The target was a Spy/CpxP family protein refolding chaperone from Paraburkholderia.

Target sequence: MKELHAELKITPAEEDQWAKVADVMRNHAKTVDDLIQRRHDNAQQQNAVENLQSWNEIARANAEGSKAMLDAFSALYTSMPDSQKKLADAAFRPTEAHTK

Starting minibinder sequence: SRRRRSRGFRRVAEEAEELAEEVRELLEELRREEDEDDENDELRDFAEIIRGFLDQLFFVIRFFRDDDELPSFARNLLDFIRSSIQNVKRRRRQ

Here is the predicted structure of the unmutated complex.
Amino acid sequence: MKELHAELKITPAEEDQWAKVADVMRNHAKTVDDLIQRRHDNAQQQNAVENLQSWNEIARANAEGSKAMLDAFSALYTSMPDSQKKLADAAFRPTEAHTK
Amino acid sequence: SRRRRSRGFRRVAEEAEELAEEVRELLEELRREEDEDDENDELRDFAEIIRGFLDQLFFVIRFFRDDDELPSFARNLLDFIRSSIQNVKRRRRQ
């Protein structure tokens, strides 16, 4: 996150919201990674229904985490002056390669 | 320099871009086949969810590419996405 912090020019007034974004994203990563690892570890013992259930659990956790991350980042973004918002827009603009 | 790019995240990002293209093509094909049966609707729904995983992976990479602890998560999520794409493709051929 240090590279993005510098790229967005995060100010001292924004540091608490920046830390919130970081915490939400790290918690999301830990939740999803744990579920993926459990699915991998259990793969040989799961029947077809259990396999689909574990997949749907990961999908649900990802959707919930995505919303939490969006909410935290939007709060920070909304507080930014326009010049800083332009930096954020550029930093998160998809490339042509992965929008095709 | 090492600070310019993380070893783990660089490769994951490149592989994620390949998978994004695969999912885009898969959705395009499932869209054209939609009239044939309800199974294609289910497979399209799965493929849309998989595209959502990829969007999230790219978002995480943007925040954490200089982080030494999270490259394993990015790899694990990528491998999960790849496995999910292959499962949709296998079911489609049945």

Every structure and every effect on binding described here was computed, not measured.

## Step 1: R24E and S84E

In the R24E/S84E variant, the predicted bond with the target was weaker than in the starting design, which was kept. Binder position 24, in helix 1, made no steady contact either way. In helix 3, E84 retained the serine's hydrogen bond to target W55, lay against that ring and added a salt bridge to target R39. However, binder F53 lost its contact with W55, which may have cost more than the new interactions returned.

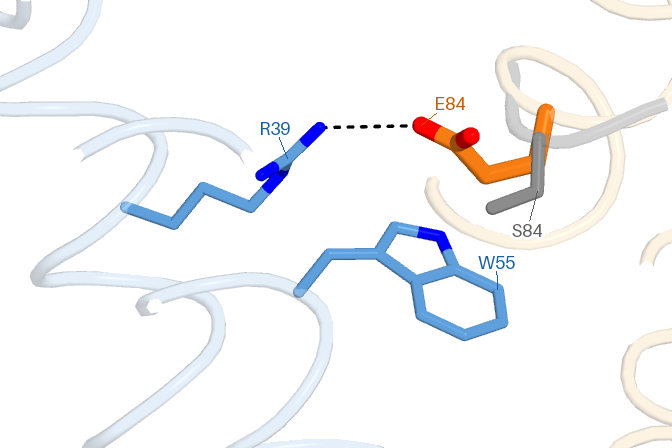
S84E beside target R39 and W55, with the old side chain in gray, the new one in orange and target residues in blue. The close-ups each come from a single predicted structure, whose polar contacts are dashed; the text follows the consensus of the predictions, so the two can differ.

## Step 2: F53R and D67Y

The F53R/D67Y variant was assessed, and the computed verdict was strongly detrimental. It could not be placed reliably on the target. Binder D67, in a loop, had made no steady contact, but F53 in helix 2 had rested against target W55, I58, A59 and N62. A charged arginine probably suited that largely nonpolar patch poorly.

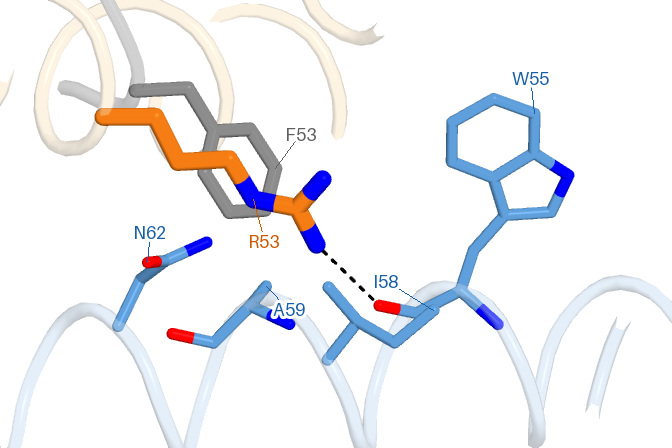
F53R among target W55, I58, A59 and N62.

## Step 3: N76K and L77F

The modelled grip of the N76K/L77F variant tightened, and it became the best design so far. In helix 3, binder N76 had hydrogen-bonded to target D33. The longer, positive lysine formed a salt bridge there, hydrogen-bonded to target Q37 and lay along target I36. Next door, binder F77 kept the leucine's contact with I36 and also reached target V32. Either charge pairing or broader nonpolar coverage could explain the gain, and both mutations were carried forward.

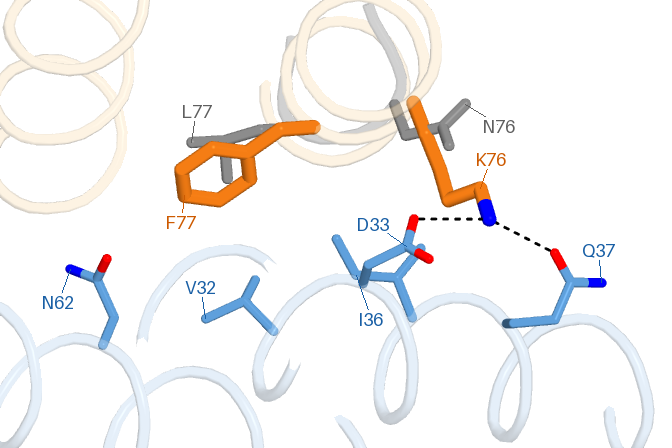
N76K and L77F with target V32, D33, I36, Q37 and N62.

## Step 4: S6Y, F59L and R62K

If tested, S6Y/F59L/R62K was expected to come out level with the best design so far, and it was not adopted. Binder Y6 only grazed target E3, while L59 met target M69 and F92 as the phenylalanine had. Binder K62 lost the arginine's salt bridge to target E7 but kept the hydrogen bond to the backbone of target A91. These conservative helix 2 changes apparently preserved enough of the original chemistry.

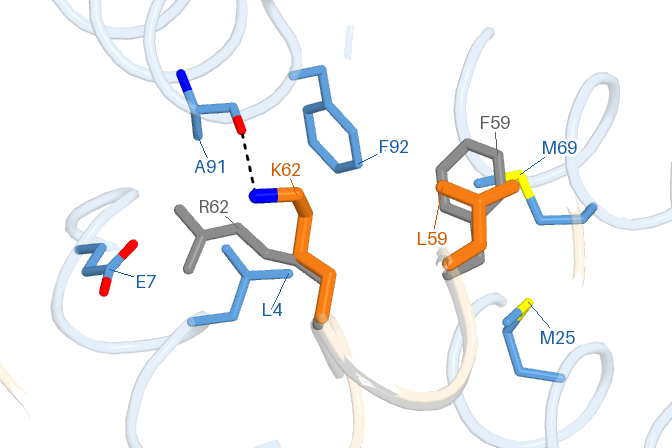
R62K and F59L with target L4, E7, M25, M69, A91 and F92.

## Step 5: R10A and D55N

Where R10A and D55N were made, the binder's predicted affinity was preserved. Neither position, in helices 1 and 2 respectively, held a steady target contact before or after, which probably explains why removing their charges mattered little. Neither mutation was kept.

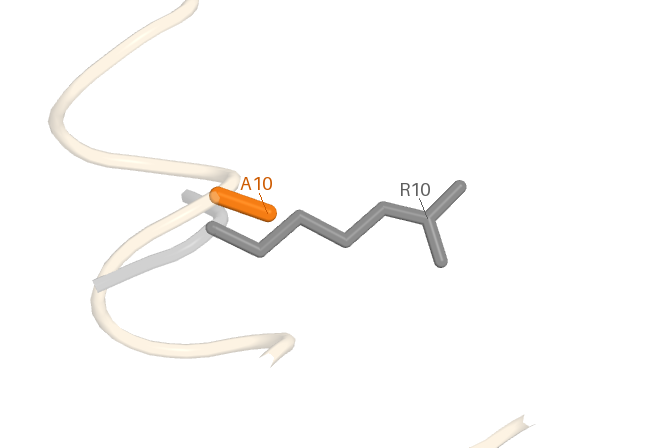
R10A, with no target residue close enough to be drawn.

## Step 6: F53L and F80I

With F53L and F80I, the binder was predicted to grip the target far worse, and no dependable binding arrangement emerged. Binder F53 and F80 had converged on target W55 and I58 from different helices, with F80 also covering target I36. Both replacements were hydrophobic, suggesting that this patch also needed the size or flat shape of at least one ring.

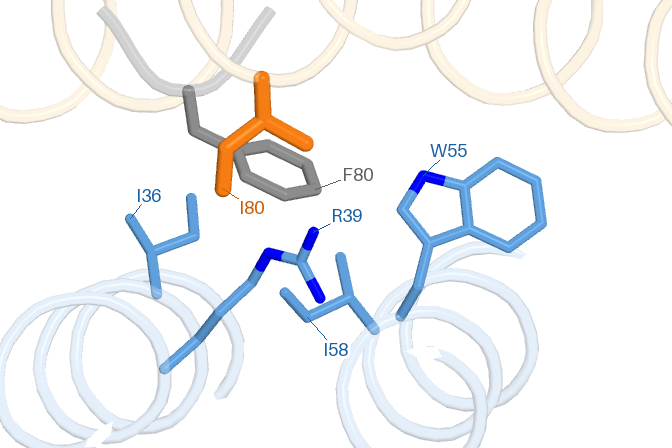
F80I near target I36, R39, W55 and I58.

## Step 7: F63Y, D66L and F80Y

In the F63Y/D66L/F80Y variant, the computed association was far weaker than in the best design so far, and its geometry was uncertain. Binder F63 had occupied a nonpolar pocket of target M1, L4, W18, V21, M25 and F92. Binder D66 had hydrogen-bonded to the backbone of target M1, K2 and E3, which a leucine side chain cannot do. Burying a tyrosine hydroxyl at binder position 63 or 80 may also have been costly.

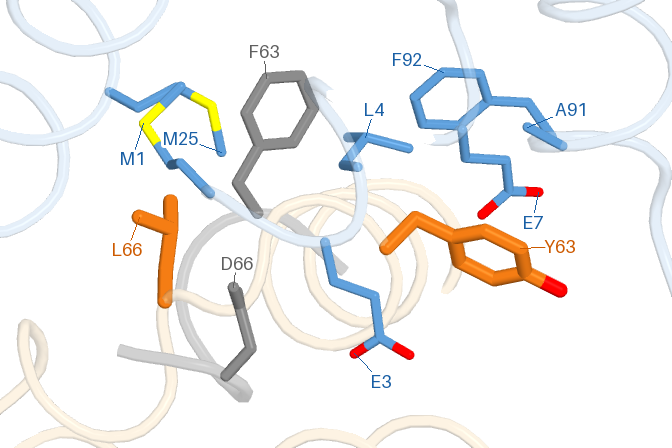
F63Y and D66L, laid onto the earlier design's pose, with target M1, E3, L4, E7, M25, A91 and F92.

## Step 8: Q56L, F59M and K76L

For Q56L/F59M/K76L, the predicted effect was detrimental. Binder L56, in helix 2, gained contact with target V32 but gave up the glutamine's hydrogen bond to target S66. Binder M59 left target M69 and F92 and merely brushed M25. Binder L76 retained target I36 but lost the polar links to D33 and Q37. Any of these losses could have contributed.

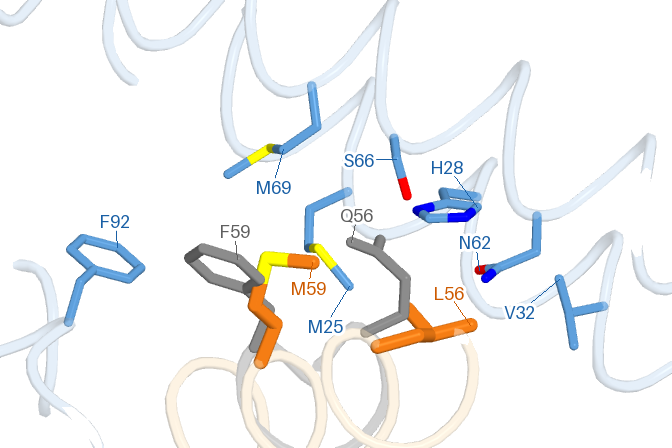
Q56L and F59M with target M25, H28, V32, N62, S66, M69 and F92.

## Step 9: G52N, Q56L and S84V

The modelled grip of the G52N/Q56L/S84V variant loosened greatly, leaving no trustworthy picture of its contacts. Previously, the backbone of binder G52 had hydrogen-bonded to target N62, binder Q56 to target S66, and binder S84 to target W55. Leucine and valine cannot make those side-chain bonds, and asparagine may have crowded the close approach that glycine allowed.

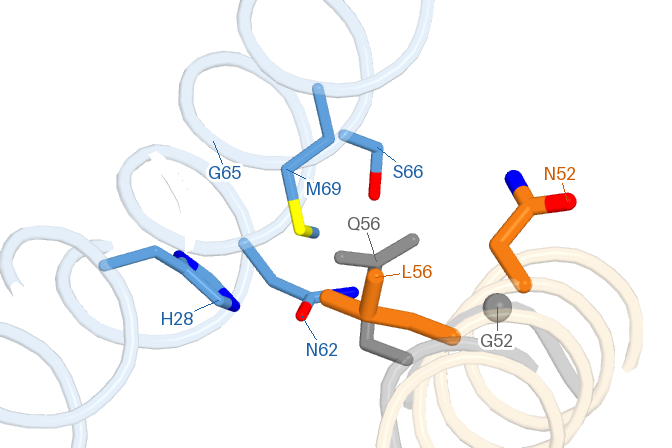
Q56L and G52N with target H28, N62, G65, S66 and M69.

## Step 10: D66Q, L70K and F73W

In a test, D66Q/L70K/F73W was expected to fall far behind the best design so far. Binder Q66 lost the aspartate's hydrogen bonds to the target's N-terminal backbone, and binder F63 let go of target M1. Binder K70 lost a faint contact with target A29, while binder W73 no longer reached target V32. Release of the target's N-terminus was a plausible cause, though not an isolated one.

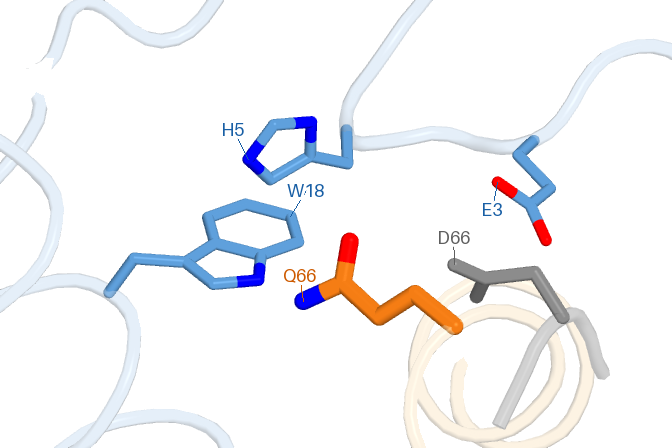
D66Q, with the old binder laid onto the new pose, near target E3, H5 and W18.

## Step 11: F46E and V60A

Where F46E and V60A were introduced in helix 2, computed affinity held steady, and the pair was not retained. Binder E46 still leaned on target W55, though no longer on L52. Binder position 60 only skimmed target M25 as either valine or alanine. Evidently, not every phenylalanine at this interface was essential.

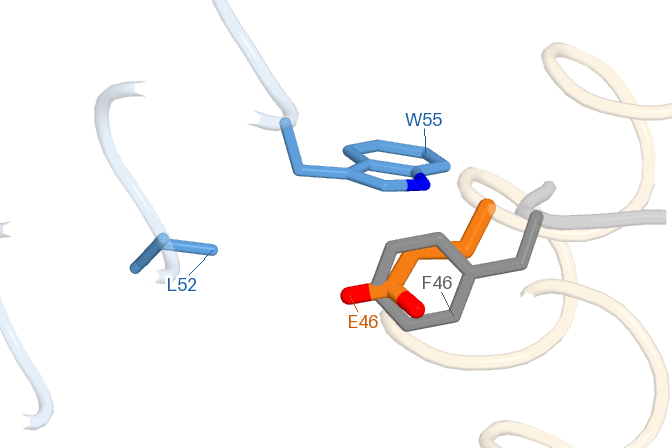
F46E beside target L52 and W55.

## Step 12: R62G, D67P and F73L

With R62G, D67P and F73L, the binder's predicted hold was far worse, and its placement was unresolved. Glycine removed a side chain that had engaged target L4, E7, A91 and F92, and may have destabilized helix 2. Proline may have distorted the loop where binder D67 had hydrogen-bonded to the backbone of target M1. Leucine replaced a ring that had covered target A29, V32 and D33.

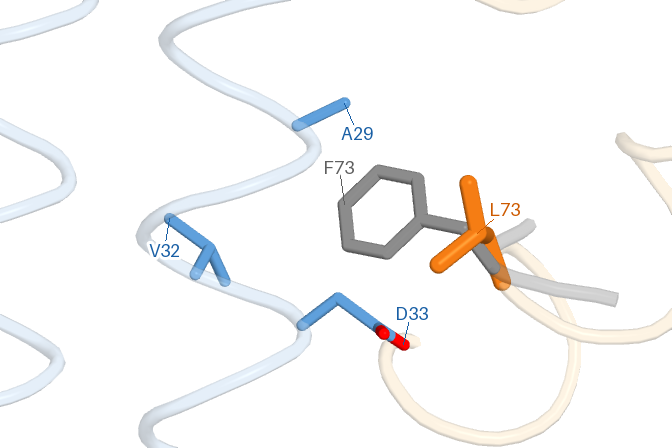
F73L, laid onto the earlier design's pose, with target A29, V32 and D33.

## Step 13: G52Y, L70M and F77Q

In the G52Y/L70M/F77Q variant, modelled binding was far weaker than in the best design so far. Binder Y52 hydrogen-bonded to target S66, but the glycine's backbone bond to target N62 disappeared. Binder M70 settled against target A29. Binder Q77 exchanged nonpolar contact with target V32 and I36 for a hydrogen bond to N62. The new polar bonds seemingly did not repay what was lost.

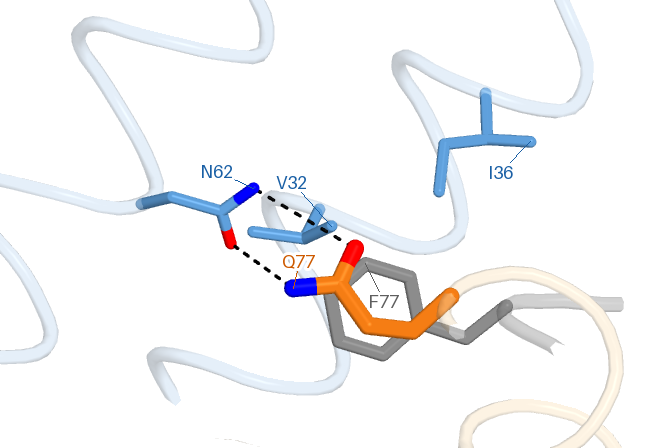
F77Q with target V32, I36 and N62.

## Step 14: Q56F, R62K and K76N

For Q56F/R62K/K76N, the computed verdict was inconsequential, so the design stayed unchanged. Binder F56 lost the hydrogen bond to target S66 but lay against target H28, A29 and M69. Binder K62 reproduced the arginine's contacts, and N76 returned to hydrogen-bonding with target D33. Tolerance of this reversion hinted that L77F had mattered more in step 3, although the accompanying mutations could have masked a loss.

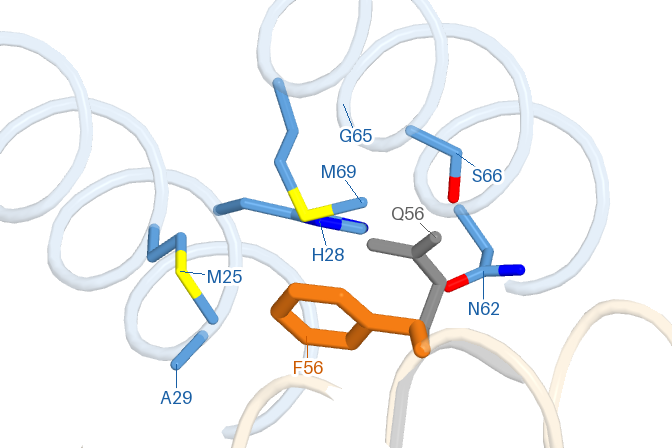
Q56F among target M25, H28, A29, N62, G65, S66 and M69.

## Step 15: Q56F and D67E

The predicted grip of the Q56F/D67E variant neither tightened nor loosened, and it was set aside. Binder F56 again met target H28, A29 and M69, while binder E67 preserved the hydrogen bond to the backbone of target M1. The bond to target S66 therefore looked dispensable, at least with a ring supplying other contacts.

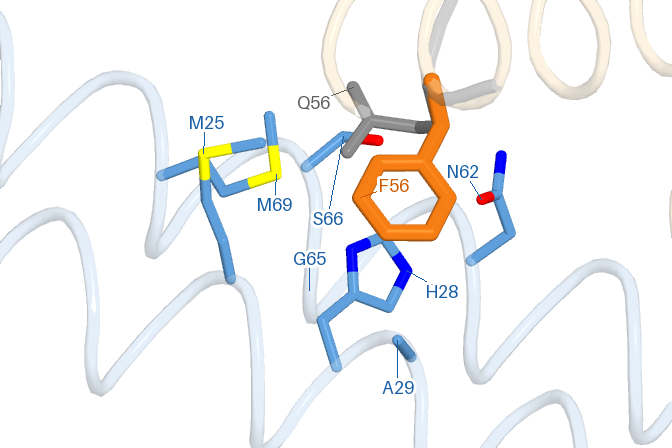
Q56F with target M25, H28, A29, N62, G65, S66 and M69.

## Step 16: F53M and D66F

If tested, F53M/D66F was expected to trail the best design so far by a wide margin. Binder M53 kept target W55, A59 and N62 but lost I58, and binder G52 lost its bond to N62. Binder F66 made none of the aspartate's hydrogen bonds, and binder F63 again separated from target M1. As in step 10, this suggested that D66 helped hold the target's N-terminus in place.

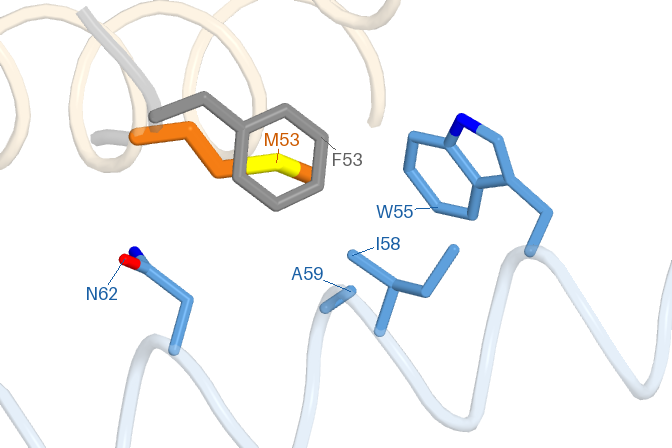
F53M among target W55, I58, A59 and N62.

## Step 17: R44L, I49T and Q56S

Where R44L, I49T and Q56S were made, predicted affinity climbed, and all three helix 2 mutations entered the best design so far. Binder position 44 had no steady contact, and T49 touched target W55 as isoleucine had. Binder S56 traded the bond to target S66 for hydrogen bonds to target H28 and N62. Meanwhile, binder F59 gained target M25, and both it and binder F63 reached the target's F73. The smaller serine may have let the helix seat more closely, but no variant separated the three mutations.

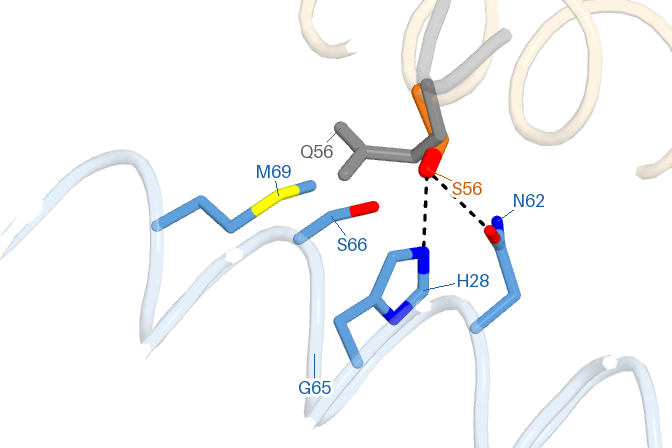
Q56S with target H28, N62, G65, S66 and M69.

## Step 18: F77I and F80E

With F77I and F80E, the binder was computed to grip far worse, with no convincing placement on the target. The original rings had together covered target V32, I36, W55 and I58. Shrinking one and replacing the other with a charged group probably left this nonpolar surface poorly matched.

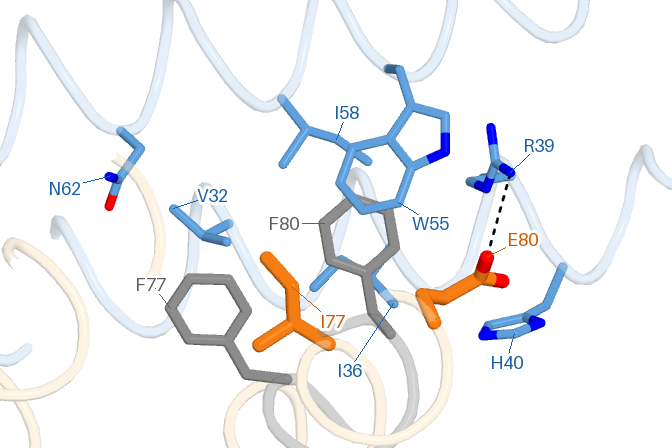
F80E and F77I with target V32, I36, R39, H40, W55, I58 and N62.

## The resulting design

The best design overall came from step 17. It carried R44L, I49T, Q56S, N76K and L77F, had a confidently modelled interface and was predicted to bind better than the start.

Final sequence: SRRRRSRGFRRVAEEAEELAEEVRELLEELRREEDEDDENDELLDFAETIRGFLDSLFFVIRFFRDDDELPSFARKFLDFIRSSIQNVKRRRRQ

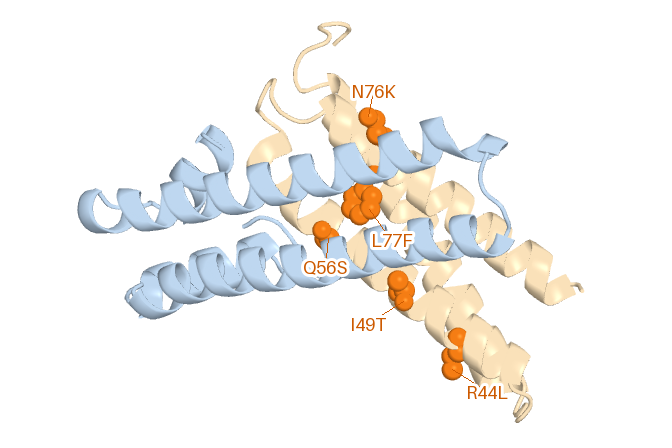
The whole final complex, with the target in pale blue, the binder in pale orange and side chains that differ from the start as orange spheres.

## What this target wants

The predictions favored aromatic side chains on two nonpolar regions. Binder F53, F77 and F80 covered the surface around target V32, I36, W55 and I58, with binder F73 alongside. Binder F59 and F63 filled the region around target M25 and F92, although leucine was tolerated at 59.

Around these, the favored binder had D66 to hydrogen-bond to the target's N-terminal backbone, arginine or lysine at 62 near target E7, glycine at 52 beside target N62 and serine at 84 beside target W55. Serine at binder position 56 and lysine at 76 belonged to improved designs, but both sites accepted alternatives.

The predictions argued against shrinking the central rings at binder positions 53, 73, 77 and 80, making the core more polar, replacing D66 or enlarging G52. Because mutations always came in groups, these preferences remained inferences. Overall, the models favored new polar bonds when the nonpolar core stayed intact.